# A nanobody against an ArsR family regulator

A glutamate on a loop of the target offered two handles at once: a charged side chain and a backbone open to hydrogen bonding. The target was an ArsR family transcriptional regulator from Candidatus Woesearchaeota, possibly one domain of it, and the binder was a nanobody. All structures and effects on binding here were computed estimates, and none was measured.

Target sequence: MERRSKDQIIKEIIKILEKGELSVNEIARKIKANWSTTNNALELLKGLEIVKEIITTPKIRIFRLIKKKG

Starting nanobody: QVQLVESGGGLVQAGDSLTLSCAASGRTSSGNVMGWFRQHPGKEREFVASIIVRIGLTYYADSVKGRFTISRDDVKNMVYLQMNSLKPEDTAVYYCAAVARGLLFKDGRDADYWGQGTQVTVSS

Structure prediction before any mutation:
Amino acid sequence: MERRSKDQIIKEIIKILEKGELSVNEIARKIKANWSTTNNALELLKGLEIVKEIITTPKIRIFRLIKKKG
Amino acid sequence: QVQLVESGGGLVQAGDSLTLSCAASGRTSSGNVMGWFRQHPGKEREFVASIIVRIGLTYYADSVKGRFTISRDDVKNMVYLQMNSLKPEDTAVYYCAAVARGLLFKDGRDADYWGQGTQVTVSS
């Protein structure tokens, strides 16, 4: 039985985003978490200015890590 | 706009403990991540530890896990590195670093601010 802390979920999201931009659905699938959990973590990271939402449509939200290189 | 000042370095014996402090001043409210790097003689800076200050989430280099602890005091704008079970290979200049936006990755390229460094010397 696997239980992950909020901190672990956040670390997993950060790790997969190091590889590129991903949608909420893609992130949720890769970390094996539900959409709501994933979305809430991304909103927290966005508010902390650690990630950036680069595409927002009714169907898709895409995020990336904030980096210095433009 | 942000100044980082390290303190707490010195000469200790193997097995000793030491606490480094990093005081951040200026417009520190924009700094989300702070951390520590170290530079051994003749080598490039290497990552030691970092903390996402507002939520307390920490990262450590494998070489220091279990021995070092990074922590914060949000009220004082301080970040600490508690170093236990020190070894001669921990001898280095330790630098505090901060990034206003994003993360502080192990290569340090994203760091916005650096301190001047504090020497830690661990004798056998």

Numbering ran sequentially along each chain, not by an antibody scheme. The glutamate was target E49, which formed a salt bridge with binder R101 and a backbone hydrogen bond with binder G102, both in CDR3. The binder's CDR2 lay against target D7, I10, K11, L48 and I50, while the rest of CDR3 reached I14, I50, L65, I66 and K68. Each candidate carried replacements in the binder and was compared with the reference, the best design so far, which at first was the starting nanobody.

Candidate 1. With Y59->D/R101->H, predicted affinity diminished versus the reference. In CDR2, Y59 had rested against target K11, while R101 had paired with E49 and leaned on I66. The candidate had no reliable pose, so its contacts were unknown. Histidine is shorter than arginine and mostly neutral, and aspartate lacks tyrosine's ring, so either replacement could have been responsible.

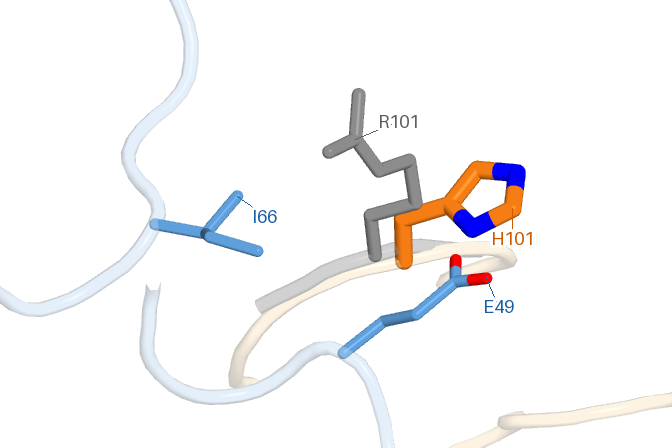
R101->H beside target E49 and I66, with the old side chain in gray, the new one in orange and target residues in blue. The close-ups each come from a single predicted structure, whose polar contacts are dashed; the discussion ignores those that don't recur across predictions.

Candidate 2. The predicted effect of D112->G was weaker binding. D112, in CDR3, had formed a salt bridge with target K68, which glycine only grazed. Losing that charge pair was the simplest explanation, although glycine may also have loosened the loop.

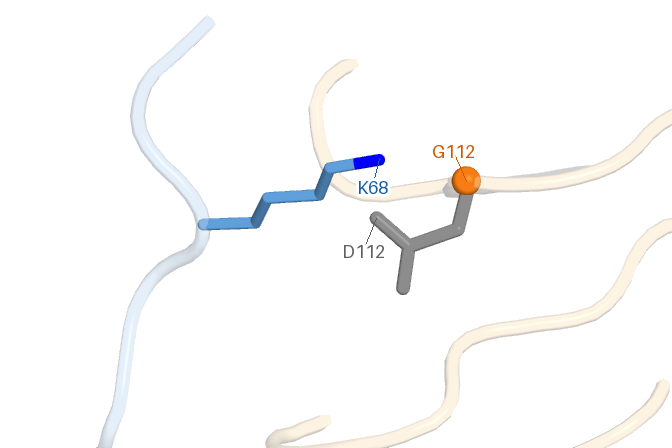
D112->G with target K68.

Candidate 3. For the S30->R/R101->G variant, the predicted strength of binding shrank. Position 30, in CDR1, made no lasting contact as either residue. Glycine at 101 gave up the salt bridge and kept only faint contact with target E49 and I66. That made R101->G the likelier cause, though this pair alone could not establish it.

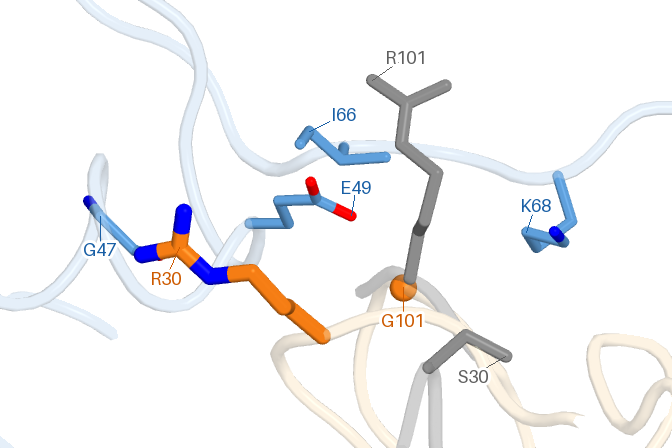
R101->G and S30->R, with target G47, E49, I66 and K68.

Candidate 4. The computed outcome of N32->W/G102->M for engagement of the target was a large loss. N32, in CDR1, had just brushed target L48, and G102 had bonded to the backbone of E49. No dependable pose emerged. Both replacements added bulk where the chains came close, so crowding at either position was plausible.

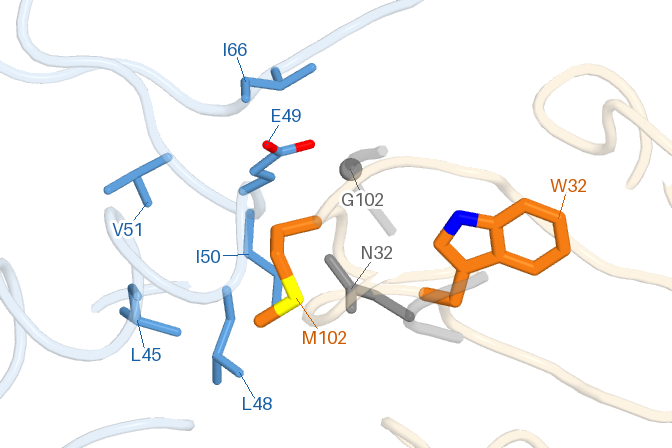
G102->M and N32->W laid onto the reference pose, near target L48, E49 and I50.

Candidate 5. In the L57->P/G102->E variant, the modelled bond with the target was much weaker than in the reference. L57, in CDR2, had nestled against the target helix at D7, I10 and K11, and the candidate could not be placed with confidence. Proline restricts the backbone, while glutamate at 102 would bring bulk and a like charge toward target E49. Their effects could not be separated.

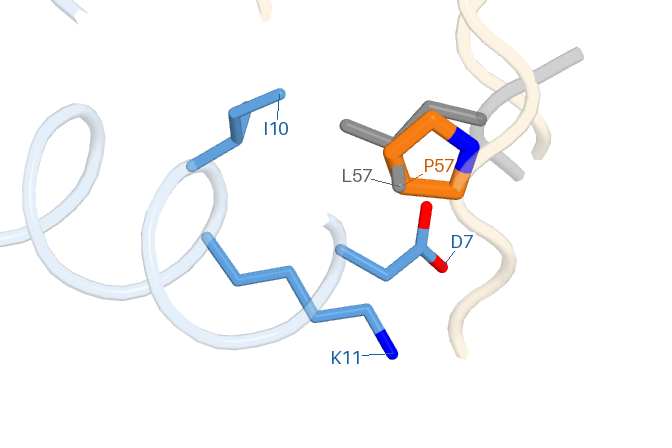
L57->P with target D7, I10 and K11.

Candidate 6. With G102->Y, predicted affinity fell far below that of the reference. No trustworthy pose remained to show the backbone bond to target E49, and this time position 102 had changed alone. Glycine lets backbones approach closely and adopts angles that other residues find difficult, and tyrosine probably denied the loop one or both freedoms.

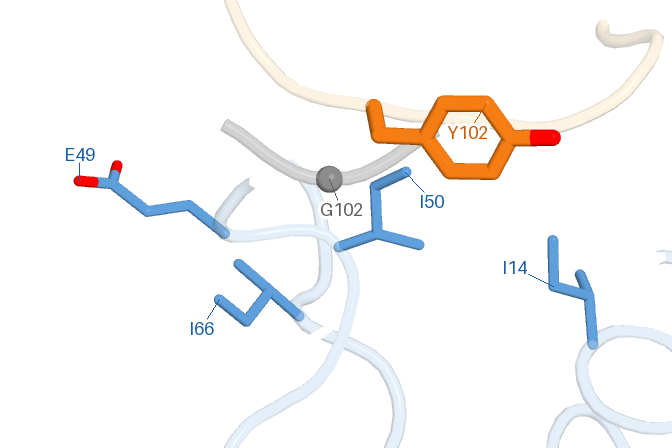
G102->Y with target I14, E49, I50 and I66.

Candidate 7. The expected effect of Y59->I/V99->W was much weaker binding. Y59 had covered target K11, whereas V99, at the base of CDR3, had no regular contact. The new pose was uncertain. Isoleucine lacks a flat face to lay along a lysine, but tryptophan at 99 could equally have disturbed the loop from within.

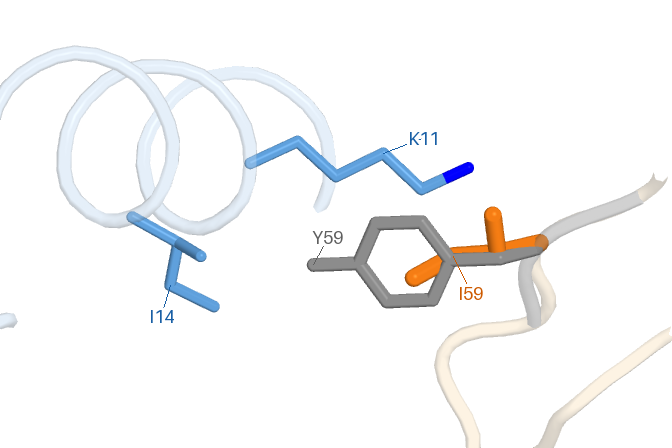
Y59->I laid onto the reference pose, with target K11 and I14.

Candidate 8. For the N32->D/L103->K variant, the predicted strength of binding shrank sharply. L103, in CDR3, had sat among target I14, I50 and L65, and N32 at the edge of L48. No clear pose was found. Burying a charged lysine in that hydrophobic patch would be costly, though the new charge at 32 might also have mattered.

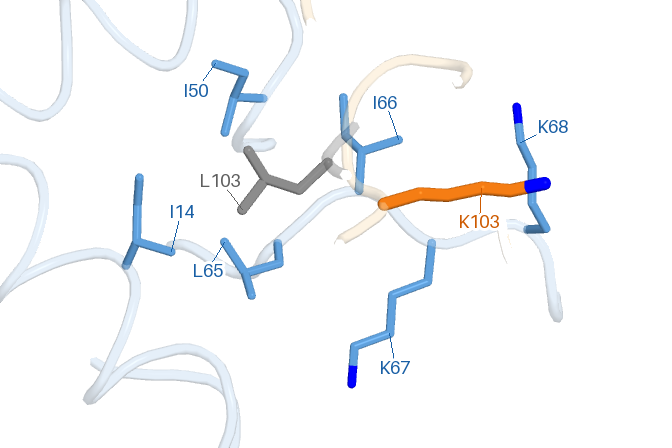
L103->K laid onto the reference pose, near target I14, I50 and L65.

Candidate 9. The computed outcome of G102->F was a large loss of engagement. The close backbone pairing with target E49 again gave way to an unreliable pose. Phenylalanine is tyrosine without the hydroxyl, so the trouble at 102 seemed to be the bulk or the loss of glycine's flexibility, rather than polarity.

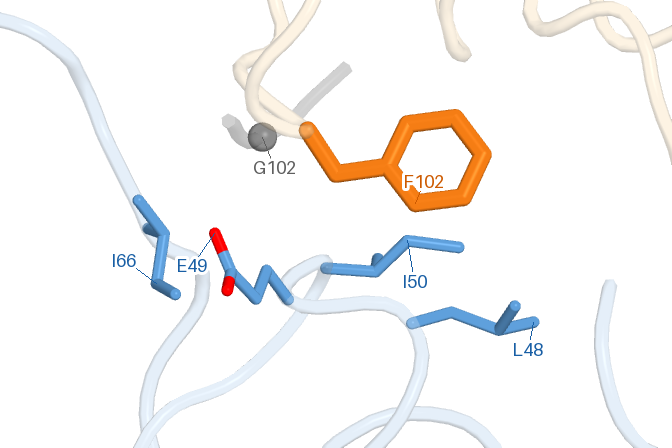
G102->F with target L48, E49, I50 and I66.

Candidate 10. In the L57->I/L103->K variant, the modelled bond was far weaker than in the reference. Without a settled pose, neither the contacts of 57 with the target helix nor those of 103 with the hydrophobic patch could be followed. The recurrence of L103->K cast suspicion on the lysine, but isoleucine branches nearer the backbone than leucine and might itself have fitted poorly.

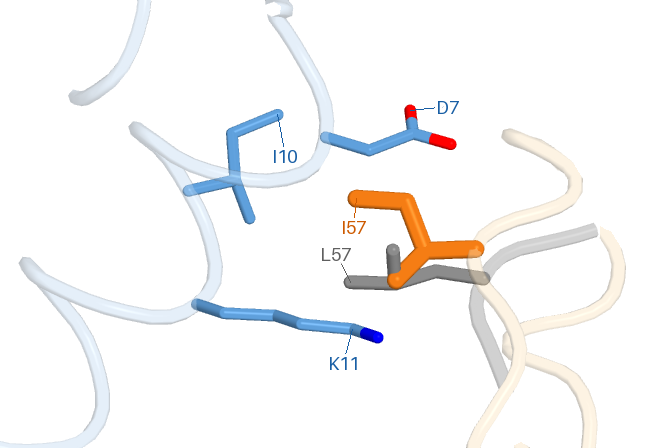
L57->I with target D7, I10 and K11.

Candidate 11. With F105->Y, predicted affinity stayed about level with the reference, which was kept. F105, in CDR3, had pressed against target L65, whereas tyrosine only skimmed E18, L65 and K67. The packing on L65 apparently contributed little.

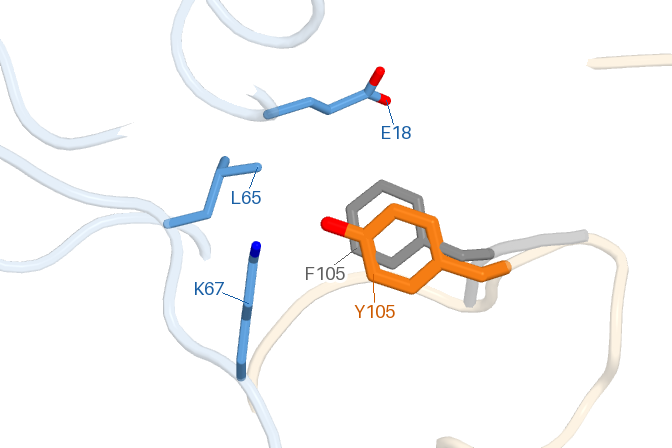
F105->Y with target E18, L65 and K67.

Candidate 12. The predicted effect of I55->R was much weaker binding. I55, in CDR2, had made a hydrophobic contact with target L48, and the arginine variant had no convincing pose. A long, charged side chain probably suited this greasy surface poorly.

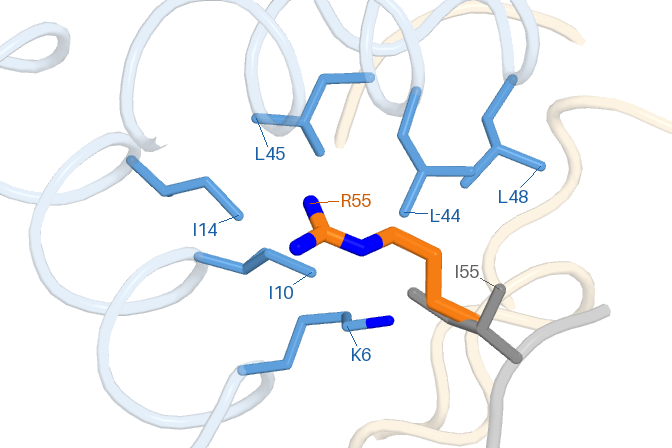
I55->R laid onto the reference pose, near target K6, I10, L44 and L48.

Candidate 13. For the N32->I/L57->R variant, the predicted strength of binding dropped steeply. N32 had been near target L48 and L57 against D7, I10 and K11, but the candidate's placement was unresolved. Arginine might have paired with D7, yet would also have put charge beside I10 and K11. Isoleucine meanwhile removed a polar group at 32, so the cause remained open.

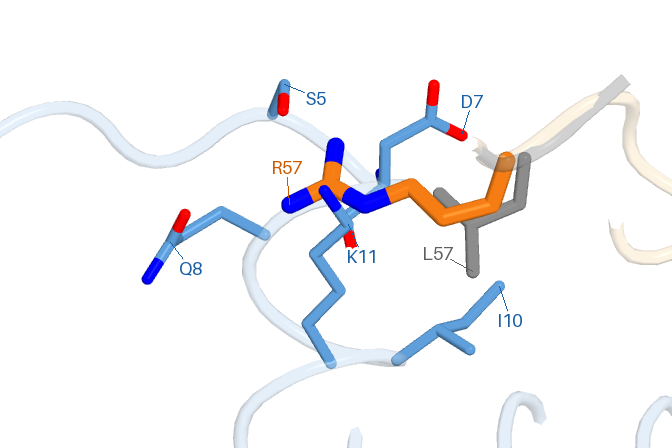
L57->R laid onto the reference pose, near target D7, I10 and K11.

Candidate 14. The computed outcome of F105->E was essentially no change in engagement, and the reference stood. Glutamate left target L65 and made only glancing contact with K67. Together with the tyrosine result, this suggested a forgiving position at the rim of the interface.

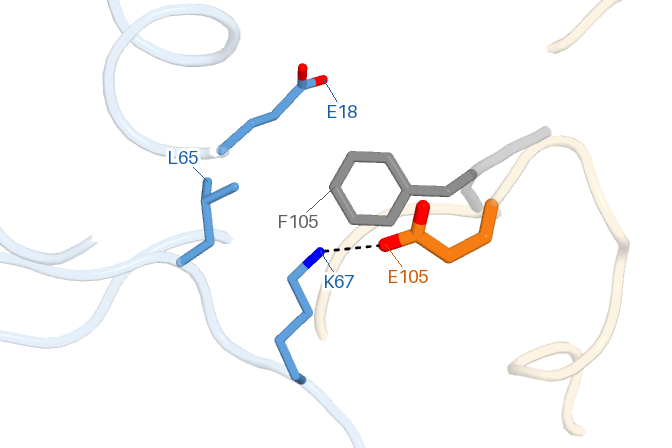
F105->E with target E18, L65 and K67.

Candidate 15. In the D110->R variant, the modelled bond was much weaker than in the reference. D110, in CDR3, had lain against target K68, and no firm pose survived the replacement. Reversing the charge beside target K67 and K68 plausibly turned attraction into repulsion.

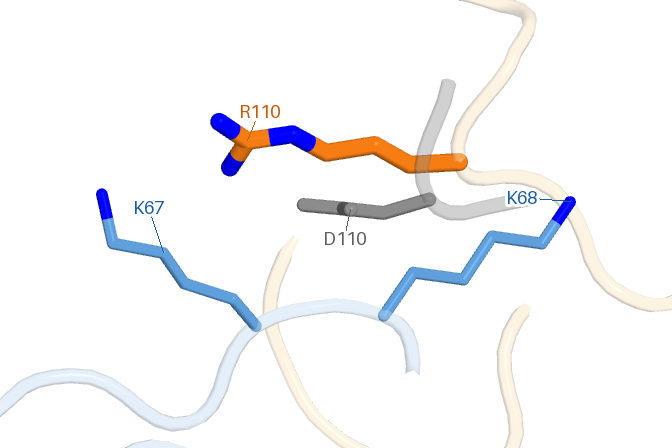
D110->R with target K67 and K68.

Candidate 16. With A100->L/R109->D, predicted affinity improved, and this candidate became the reference. Neither CDR3 position held a steady contact before or after, but binder F105 moved from target L65 to I14. Leucine may have reshaped the loop, or aspartate may have made its charge better suited to the target's lysines. The contacts did not reveal which replacement helped.

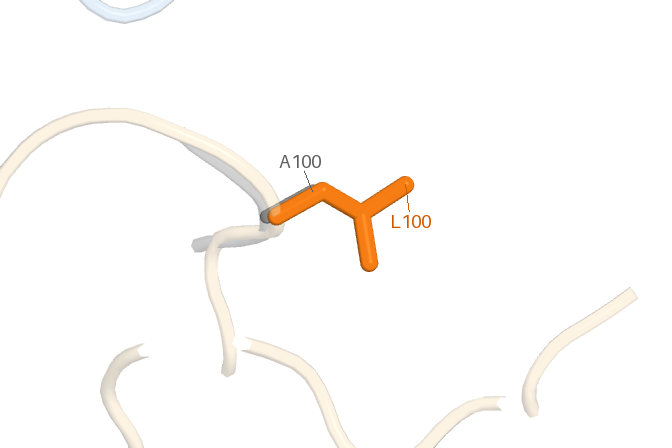
A100->L, with no target residue close enough to be drawn.

Candidate 17. Added to A100->L/R109->D, the replacement Y59->W was predicted to give stronger binding, and it too was carried forward. Tyrosine had rested on target K11, and tryptophan kept that contact while also reaching I14. Its broader ring system probably covered more of the helix, a reading consistent with the earlier paired losses involving smaller residues at 59.

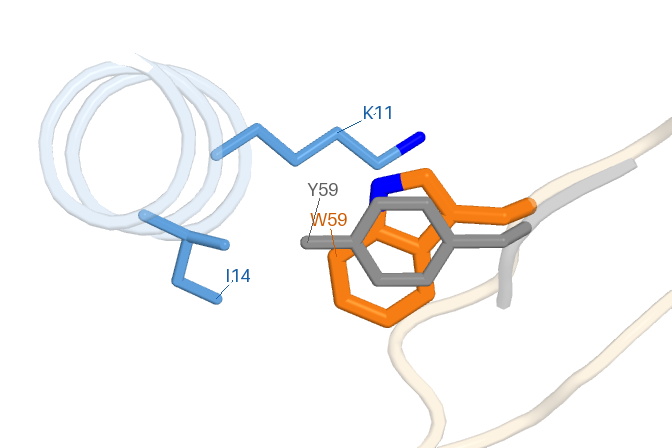
Y59->W with target K11 and I14.

Candidate 18. For the S30->R variant, the predicted strength of binding persisted, and the replacement was not adopted. Neither serine nor arginine engaged the target steadily. Although the reference had since changed, this supported R101->G as the source of the loss in candidate 3.

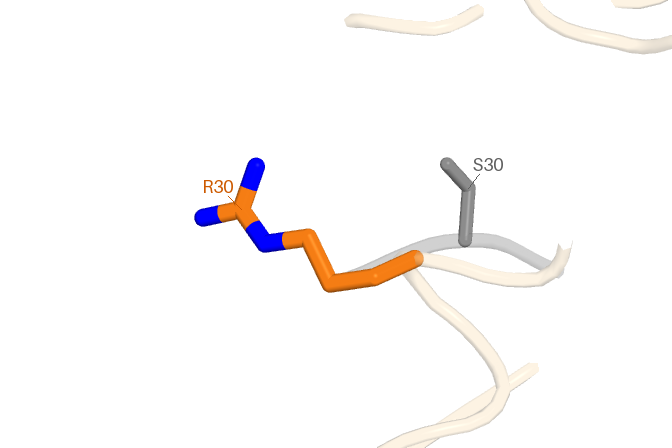
S30->R, with no target residue near enough to show.

Candidate 19. The computed outcome of G31->I was a loss of engagement. This CDR1 position had no stable target contact as either residue, so contacts did not explain the result. The loop may have needed glycine's flexibility.

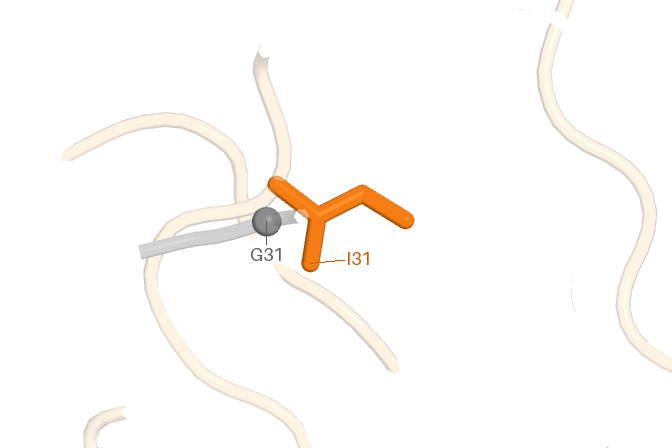
G31->I, with no target residue within drawing range.

The best design overall was candidate 17, carrying Y59->W/A100->L/R109->D. It was predicted to bind far better than the start, with moderate confidence in its interface.

Final nanobody: QVQLVESGGGLVQAGDSLTLSCAASGRTSSGNVMGWFRQHPGKEREFVASIIVRIGLTWYADSVKGRFTISRDDVKNMVYLQMNSLKPEDTAVYYCAAVLRGLLFKDGDDADYWGQGTQVTVSS

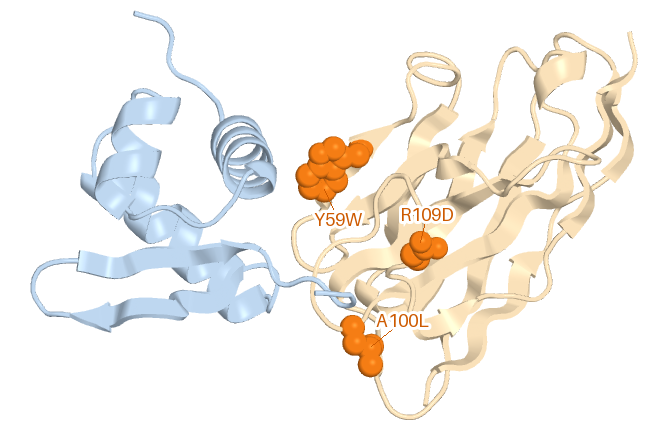
The final complex, with the target in pale blue, the binder in pale orange and the side chains that differ from the start as orange spheres.

At target E49, the predictions favored glycine at binder position 102 for the backbone bond and arginine at 101 for the salt bridge. Near target K68 they favored acidic residues, D112 as its partner and D110 nearby, although in the final model it was the backbone of binder A111, rather than D110, that joined D112 in holding the lysine.

Across target I10, K11, I14, L48 and I50, the favored binder offered hydrophobic side chains: I52, I55, L57, L103 and a broad aromatic ring at 59. The evidence was direct for 55 and 59, came only from paired replacements for 57 and 103, and rested on contacts alone for 52. Binder N32 ended with a hydrogen bond to the backbone of target L48, and L100 with D109 helped as a pair, apparently indirectly. Position 30 was tolerant, as was 105 before it shifted to I14. The predictions argued against bulk at 102, isoleucine at 31, positive charge at 55, 110 and probably 103, and giving up either salt bridge.